Scientist: The target is the DUF3006 domain-containing protein from Carnobacterium: MKMVLEEIEGDLARFIPDEGASFHVKKSLLPEKYQIGEVYEVTISEGQVSMIEPLKEETQERLAKMRQKRKKLLNKRKK

The starting nanobody, numbered sequentially along the chain, is: QVQLVESGGGLVQAGGSLRLSCAASGRTSSINAMGWFRQAPGKEREFVAAILQIDGSTYYADSVKGRFTISRDNAKNTVYLQMNSLKPEDTAVYYCAAMIVFERLNSEESYNYWGQGTQVTVSS

Backbone model:
Amino acid sequence: MKMVLEEIEGDLARFIPDEGASFHVKKSLLPEKYQIGEVYEVTISEGQVSMIEPLKEETQERLAKMRQKRKKLLNKRKK
Amino acid sequence: QVQLVESGGGLVQAGGSLRLSCAASGRTSSINAMGWFRQAPGKEREFVAAILQIDGSTYYADSVKGRFTISRDNAKNTVYLQMNSLKPEDTAVYYCAAMIVFERLNSEESYNYWGQGTQVTVSS
């Protein structure tokens, strides 16, 4: 399941899926080089997290779309 | 803050069926999973079933697989436990629980909020 790492607070990591409620896990489950704002593949097996893996290409694609959307909003004339 | 209110417990004959409900209120958007545990007299509380909020996946203790079904009505923030083919050993207080920080679905230590419990008694 694809989720964005939104926030780290203490020993807790908060993920935001595309749809639904936020998802909290222990920070210790993150890969060593985690980055806030990246998209991750989160896999749950046998009632617990089995994998959290960064989706680097998906992250870059989403960031590019956000830059285009922001550019369009600014071009809509601030009135 | 999450509040859980259980209902549906009672007395039933062996082989019968019963449906438990657990209505959640308060900060329900923070719930990652909801589960059912049970405690028979003189025994430790044990895992029965759980359902993930994020994808609706379900998990069961081996002792209830094929007989019990957990389900969720997202619009009502309510989780159900359909208990079929009930046996005297299913007699227990059944507790609803909600998990905020996802850890282990079958571990009571992973659940942050608990209901008051509802008695289920299965007579032979």

All structures and outcomes here are computed predictions, with no binding measurements behind them.

What does p.Asn32Arg + p.Asp55Phe do?

Colleague: It is predicted to diminish binding, so the starting design remains the baseline. The binder's Asn32, in CDR1, lies against target Phe23 and hydrogen-bonds to the His24 backbone, while its Asp55, in CDR2, touches target Met1. With both enlarged, the nanobody cannot be placed reliably, and either substitution could be responsible.

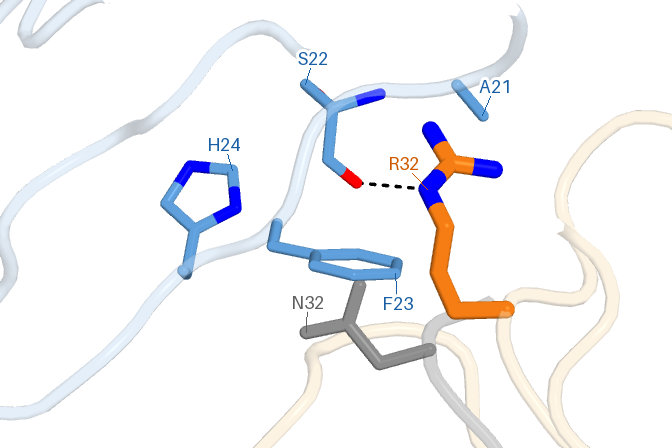
The binder's p.Asn32Arg near target Phe23 and His24, with the old side chain gray, the new one orange and target residues blue. Throughout, dashed lines are the polar contacts of just the one model drawn; some don't hold up in repeat predictions, and the text doesn't count them.

Scientist: What about p.Tyr59Asn + p.Leu105Val?

Colleague: That is predicted to boost binding and becomes the baseline. In CDR2, Tyr59 rests on target Gly47, whereas Asn59 only grazes it and Glu46. In CDR3, Val105 keeps leucine's contact and backbone hydrogen bond with Gly47. Smaller side chains may suit this target loop, but the contacts don't explain the gain.

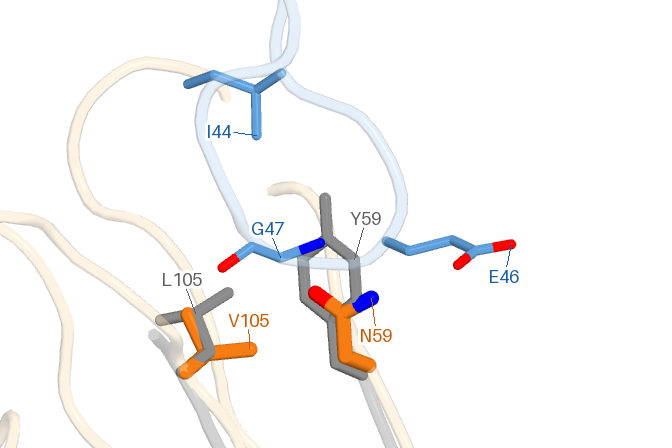
The binder's p.Tyr59Asn + p.Leu105Val near target Ile44, Glu46 and Gly47.

Scientist: And p.Ser29His + p.Arg104His?

Colleague: Predicted binding is about the same, and the baseline stays. CDR1 position 29 skims target Ala21 either way. In CDR3, histidine preserves arginine's contact and hydrogen bond with target Gln48, whose neutral amide needs no charged partner.

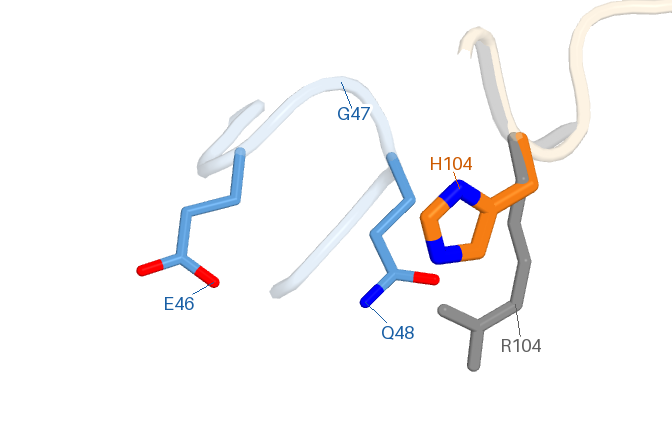
The binder's p.Arg104His near target Glu46, Gly47 and Gln48.

Scientist: How does p.Ser29Leu + p.Leu52Pro fare?

Colleague: It leaves predicted binding essentially unchanged and isn't kept. Leu29 brushes target Ala21 as serine does. Proline gives up the hydrophobic contact between CDR2's Leu52 and target Ile44, which suggests that contact is dispensable.

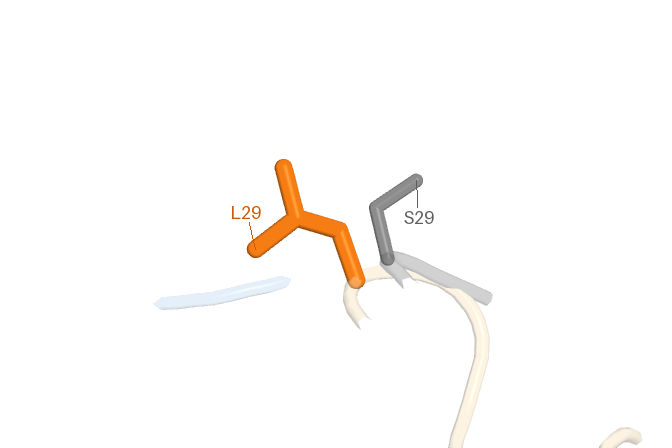
The binder's p.Ser29Leu, with no target residue close enough to draw.

Scientist: What happens with p.Ile100Val + p.Val105Met?

Colleague: The pair is predicted to diminish binding and is dropped. CDR3 position 100 still just reaches target His24, Met105 retains the Gly47 interactions, and the binder's Ile54 picks up target Pro17. Flexible methionine may cost more to hold in place than valine, but no lost contact accounts for the decline.

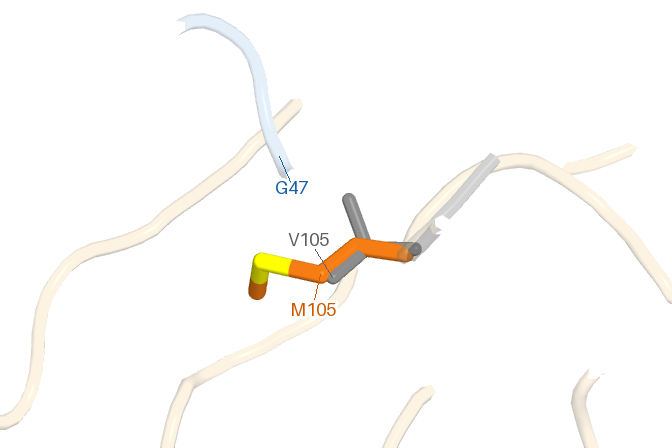
The binder's p.Val105Met beside target Gly47.

Scientist: And p.Ser29Arg + p.Ile54Leu?

Colleague: No real change in binding is predicted, so the baseline holds. Arg29 remains at the fringe by target Ala21. In CDR2, Leu54 covers the same hydrophobic patch as isoleucine, target Met1, Met3 and Phe23, and adds Pro17. Either isomer appears to suit it.

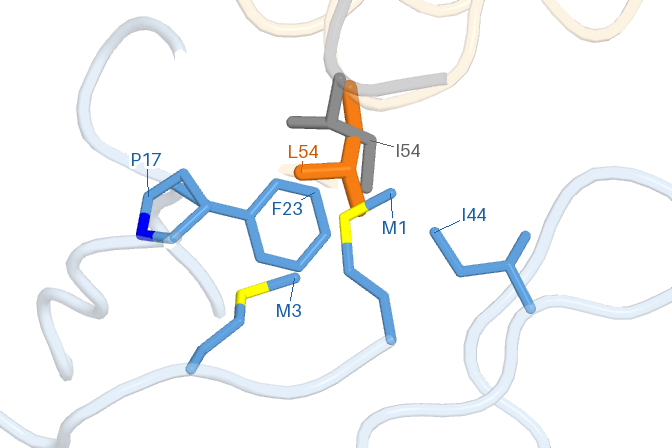
The binder's p.Ile54Leu near target Met1, Met3, Pro17 and Phe23.

Scientist: What does p.Asn32Arg + p.Leu52His give?

Colleague: It is predicted to diminish binding sharply and is discarded. No dependable bound arrangement emerges to replace the binder's contacts from Asn32 to target Phe23 and His24, and from Leu52 to Ile44. Arg32 is common to both steps with this problem, so it may be too long, though polar histidine beside Ile44 could also hurt.

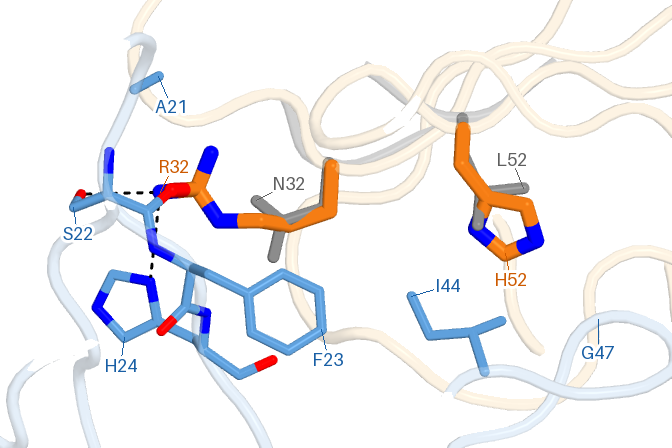
The binder's p.Asn32Arg + p.Leu52His near target Phe23, His24, Ile44 and Gly47.

Scientist: What about p.Asn32Gln + p.Asn59Lys?

Colleague: This is predicted to boost binding greatly, and both substitutions join the baseline. Glutamine carries the same amide one carbon farther out. It keeps asparagine's interactions with target Phe23 and the His24 backbone, adds a hydrogen bond to the Ser22 backbone, and nestles against His24. Where Asn59 only grazes target Glu46, positively charged Lys59 lies along it and forms a salt bridge. Both plausibly help, but their shares can't be separated.

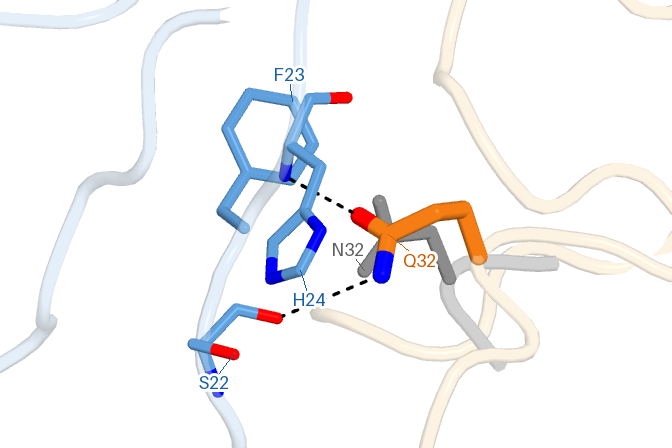
The binder's p.Asn32Gln near target Ser22, Phe23 and His24.

Scientist: How about p.Met34Thr + p.Val105Leu?

Colleague: Those are predicted to diminish binding, so neither is kept. Position 34, in CDR1, has no lasting target contact either way. Leu105 preserves the Gly47 interactions, and the binder's Phe102 gains target Val25. The cause may be indirect: residue 34 usually points into the nanobody core, and valine's branching near the backbone may steady CDR3 better than leucine.

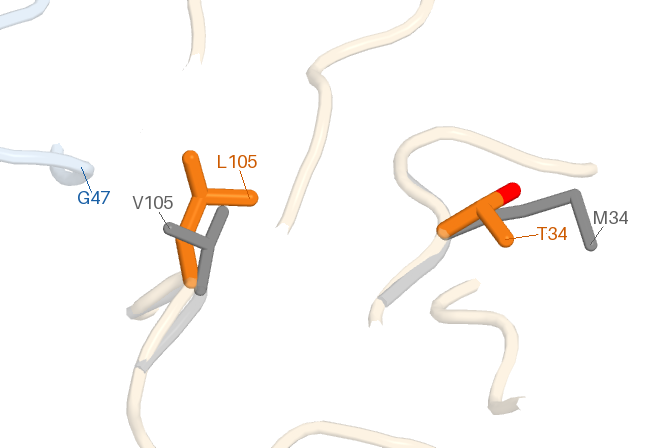
The binder's p.Met34Thr + p.Val105Leu, with target Gly47.

Scientist: And p.Ile31Thr + p.Leu52Ile?

Colleague: Predicted binding hardly moves, and the baseline stands. CDR1 position 31 doesn't engage the target with either residue, and Ile52 meets target Ile44 as leucine does, one hydrophobic side chain replacing another.

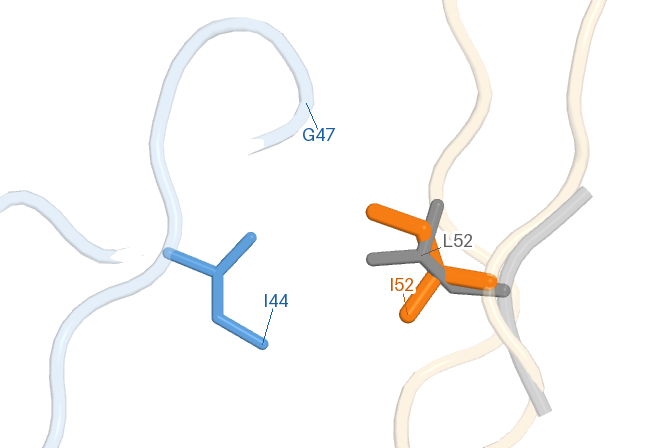
The binder's p.Leu52Ile near target Ile44 and Gly47.

Scientist: What comes of p.Ile100Thr + p.Arg104Asn?

Colleague: The prediction is for similar binding, so neither carries forward. Thr100 touches target His24 as lightly as isoleucine, and Asn104's amide maintains the hydrogen bond to target Gln48. The binder's Asn106 gains a hydrogen bond to the target's Glu46 backbone, without net benefit.

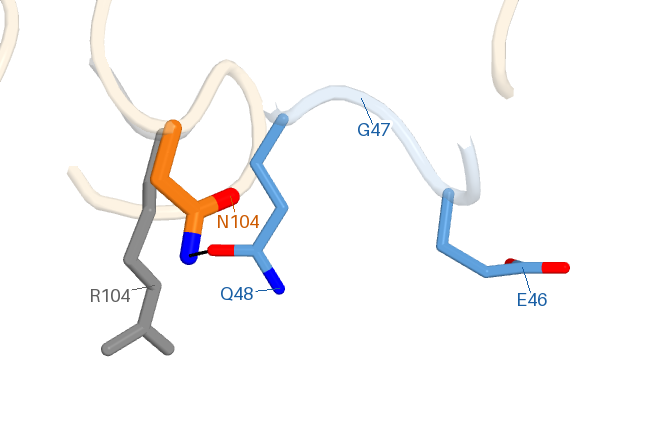
The binder's p.Arg104Asn near target Glu46, Gly47 and Gln48.

Scientist: What about p.Leu52Tyr + p.Phe102Ser?

Colleague: Together they are predicted to diminish binding severely and are set aside. CDR3's Phe102 spans target Phe23, Ile44, Gly47, Gln48 and Val49. Serine retains only Phe23 from that group, although it keeps the backbone pairing with His24 and adds a hydrogen bond there. Tyr52 still meets Ile44 and newly bonds to the Gly47 and Gln48 backbones. These polar gains probably can't replace a buried hydrophobic side chain, though tyrosine's bulk may also be at fault.

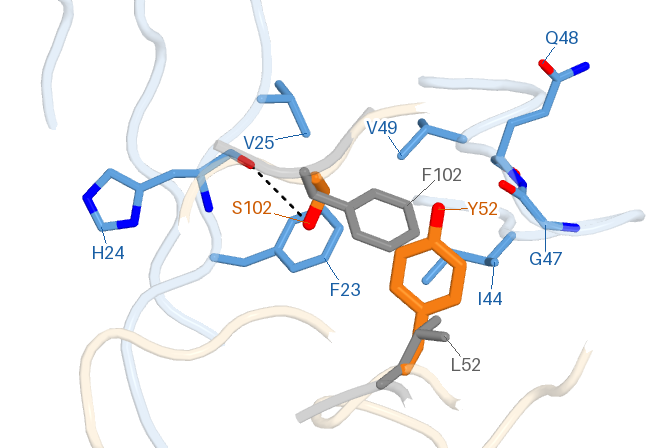
The binder's p.Leu52Tyr + p.Phe102Ser near target Phe23, His24, Ile44, Gly47 and Val49.

Scientist: And p.Asp55Gly + p.Glu108Ala?

Colleague: Binding is predicted to stay level, leaving the baseline in place. Glycine loses Asp55's contact with target Met1, and CDR3 position 108 makes no consistent contact before or after. Neither acidic side chain seems essential.

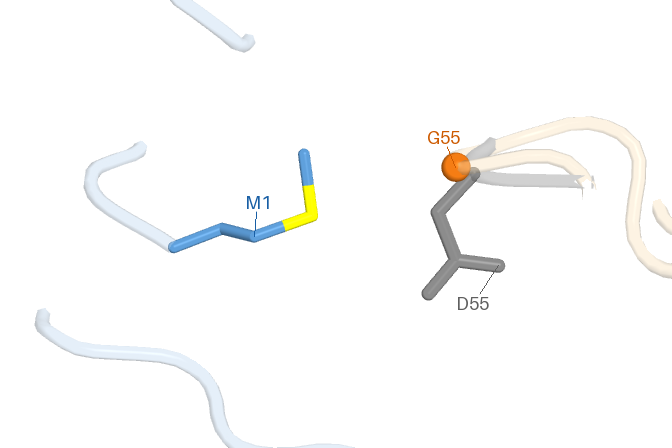
The binder's p.Asp55Gly near target Met1.

Scientist: How does p.Asp55Asn + p.Arg104Asn do?

Colleague: It makes little difference to predicted binding and isn't adopted. Asn55 loosens the contact with target Met1. Asn104 again preserves the hydrogen bond to target Gln48, and the binder's Asn106 again reaches the Glu46 backbone. Arginine's charge looks optional.

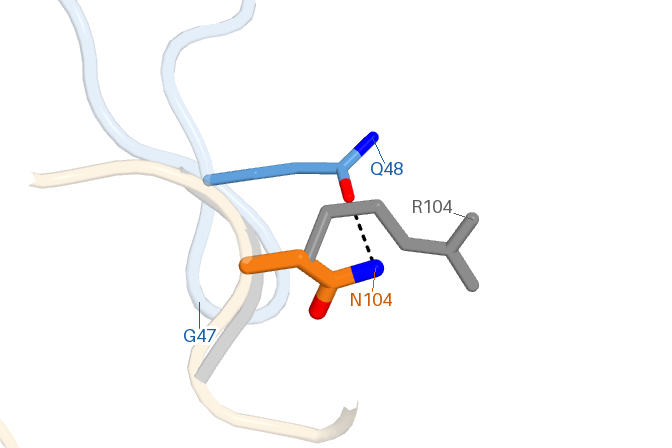
The binder's p.Arg104Asn near target Gly47 and Gln48.

Scientist: What does p.Gln32Asn + p.Glu103Tyr do?

Colleague: It is predicted to diminish binding heavily, so the baseline remains. In the baseline, Gln32 bonds to the target's Ser22 and His24 backbones, and CDR3's Glu103 lies against target Lys26. The variant's position on the target is too uncertain to read contacts from. Shortening the amide and removing an acid beside a lysine could both contribute.

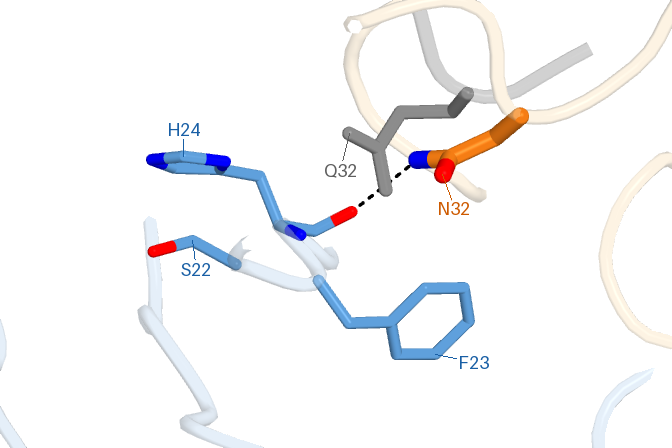
The binder's p.Gln32Asn near target Ser22, Phe23 and His24.

Scientist: And p.Ile100Ser + p.Val101Ser?

Colleague: That is predicted to diminish binding by a wide margin and is dropped. Ser100 skims target His24 as before, but CDR3's Val101 sits snugly against target Leu12, Val25 and Lys26, which serine scarcely reaches. The binder's Gln32 also loses its Ser22 bond, and a new salt bridge from Glu103 to target Lys26 doesn't compensate. Since polar threonine appears tolerated at 100, losing valine's hydrophobic contact is the likelier cause.

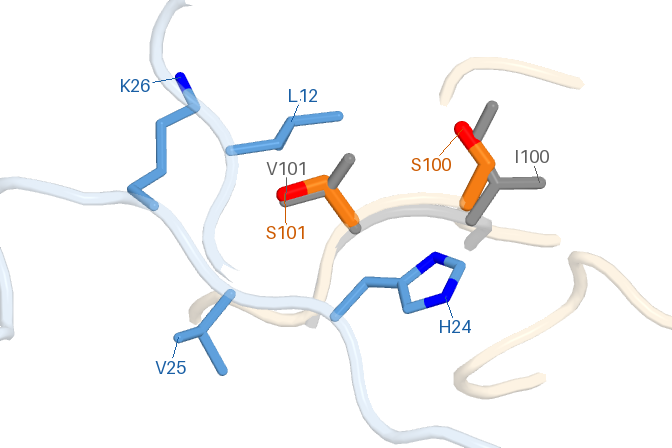
The binder's p.Ile100Ser + p.Val101Ser near target Leu12, His24, Val25 and Lys26.

Scientist: What about p.Phe102Ile + p.Val105Ile?

Colleague: Predicted binding is roughly unchanged, and the baseline stays. Ile102 leaves target Ile44, Gly47, Gln48 and Val49, but holds Phe23, gains Val25 and pairs with the Lys26 backbone as well as His24. Ile105 stays against Gly47 while its backbone hydrogen bond moves to Gln48. The binder's Arg104 loses its bond to Gln48 as Asn106 gains one. The interface seems able to rearrange around a nonaromatic hydrophobe at 102, at least alongside Ile105.

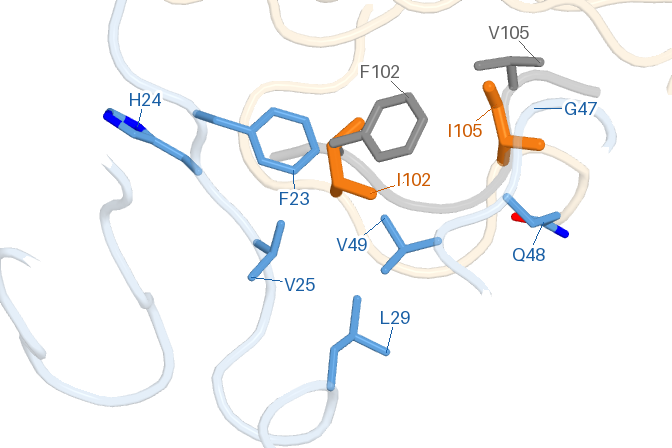
The binder's p.Phe102Ile + p.Val105Ile near target Phe23, Val25, Gly47 and Gln48.

Scientist: And p.Asp55Glu + p.Glu103Tyr?

Colleague: This pair is predicted to diminish binding and isn't kept. Glu55 still touches target Met1, and Tyr103 adds target Leu29 to its Lys26 contact. CDR2 gains contacts with target Ile44 and Gly47, but the binder loses Gln32's bond to Ser22, Lys59's salt bridge to Glu46 and Phe102's contact with Ile44. Position 55 tolerates other changes, so the tyrosine may be nudging the nanobody out of place.

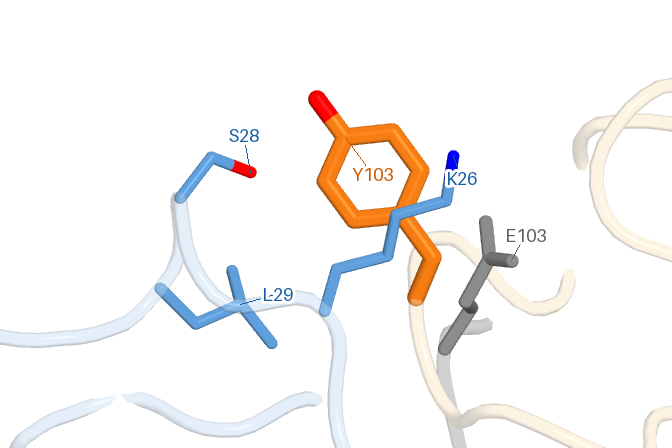
The binder's p.Glu103Tyr near target Lys26, Ser28 and Leu29.

Scientist: What happens with p.Gln32Asp + p.Ile54Leu?

Colleague: It is predicted to diminish binding steeply and is not carried forward. Leu54 matches isoleucine's contacts and appears harmless in an earlier step, which points to Asp32. Aspartate still meets target Phe23 and hydrogen-bonds to His24, but loses Ser22. It is shorter than glutamine and cannot donate a hydrogen bond to a backbone carbonyl. The binder's Glu103 also trades close contact with target Lys26 for a salt bridge.

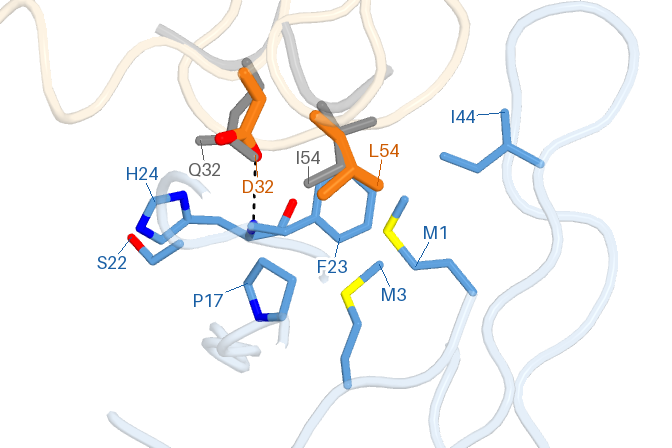
The binder's p.Gln32Asp + p.Ile54Leu near target Met1, Met3, Ser22, Phe23 and His24.

Scientist: Which design is best overall?

Colleague: The baseline carrying p.Asn32Gln + p.Tyr59Lys + p.Leu105Val relative to the start. It is predicted to bind far better than the starting nanobody, with moderate confidence in the modelled interface. Its sequence is: QVQLVESGGGLVQAGGSLRLSCAASGRTSSIQAMGWFRQAPGKEREFVAAILQIDGSTKYADSVKGRFTISRDNAKNTVYLQMNSLKPEDTAVYYCAAMIVFERVNSEESYNYWGQGTQVTVSS

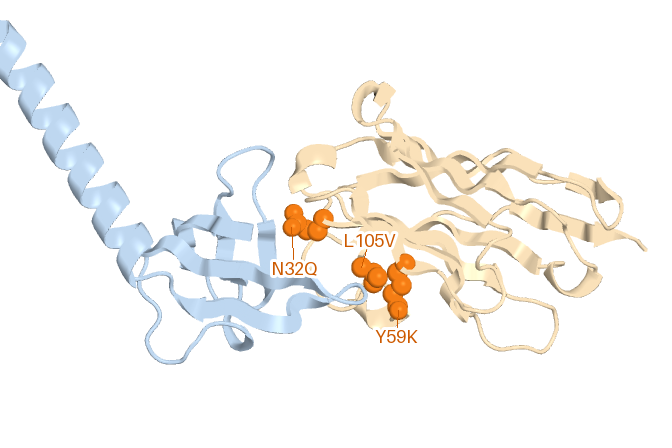
The final complex, with the target pale blue, the binder pale orange and side chains that differ from the start as orange spheres.

Scientist: So what does this target want from a binder?

Colleague: The predictions favor a hydrophobic center with well-placed polar partners around it, though paired substitutions make individual roles inferences. On the binder, that means valine at 101 against target Leu12 and Val25, phenylalanine or possibly isoleucine at 102 against Phe23, and isoleucine or leucine at 54 over Met1, Met3 and Pro17. Around them, the predictions favor Gln32 reaching the target's Ser22 and His24 backbones, Lys59 pairing with Glu46, Glu103 beside Lys26, a hydrogen-bonding residue at 104 for Gln48, and valine or perhaps isoleucine at 105 by Gly47.

Binder positions 29, 31, 55 and 108 look permissive. The substitutions to avoid, each seen only in pairs, are arginine or aspartate at 32, serine at 101 or 102, tyrosine at 103, histidine or tyrosine at 52, and methionine or leucine at 105. Extra contacts bring no predicted advantage when they come at the expense of that center and its polar partners.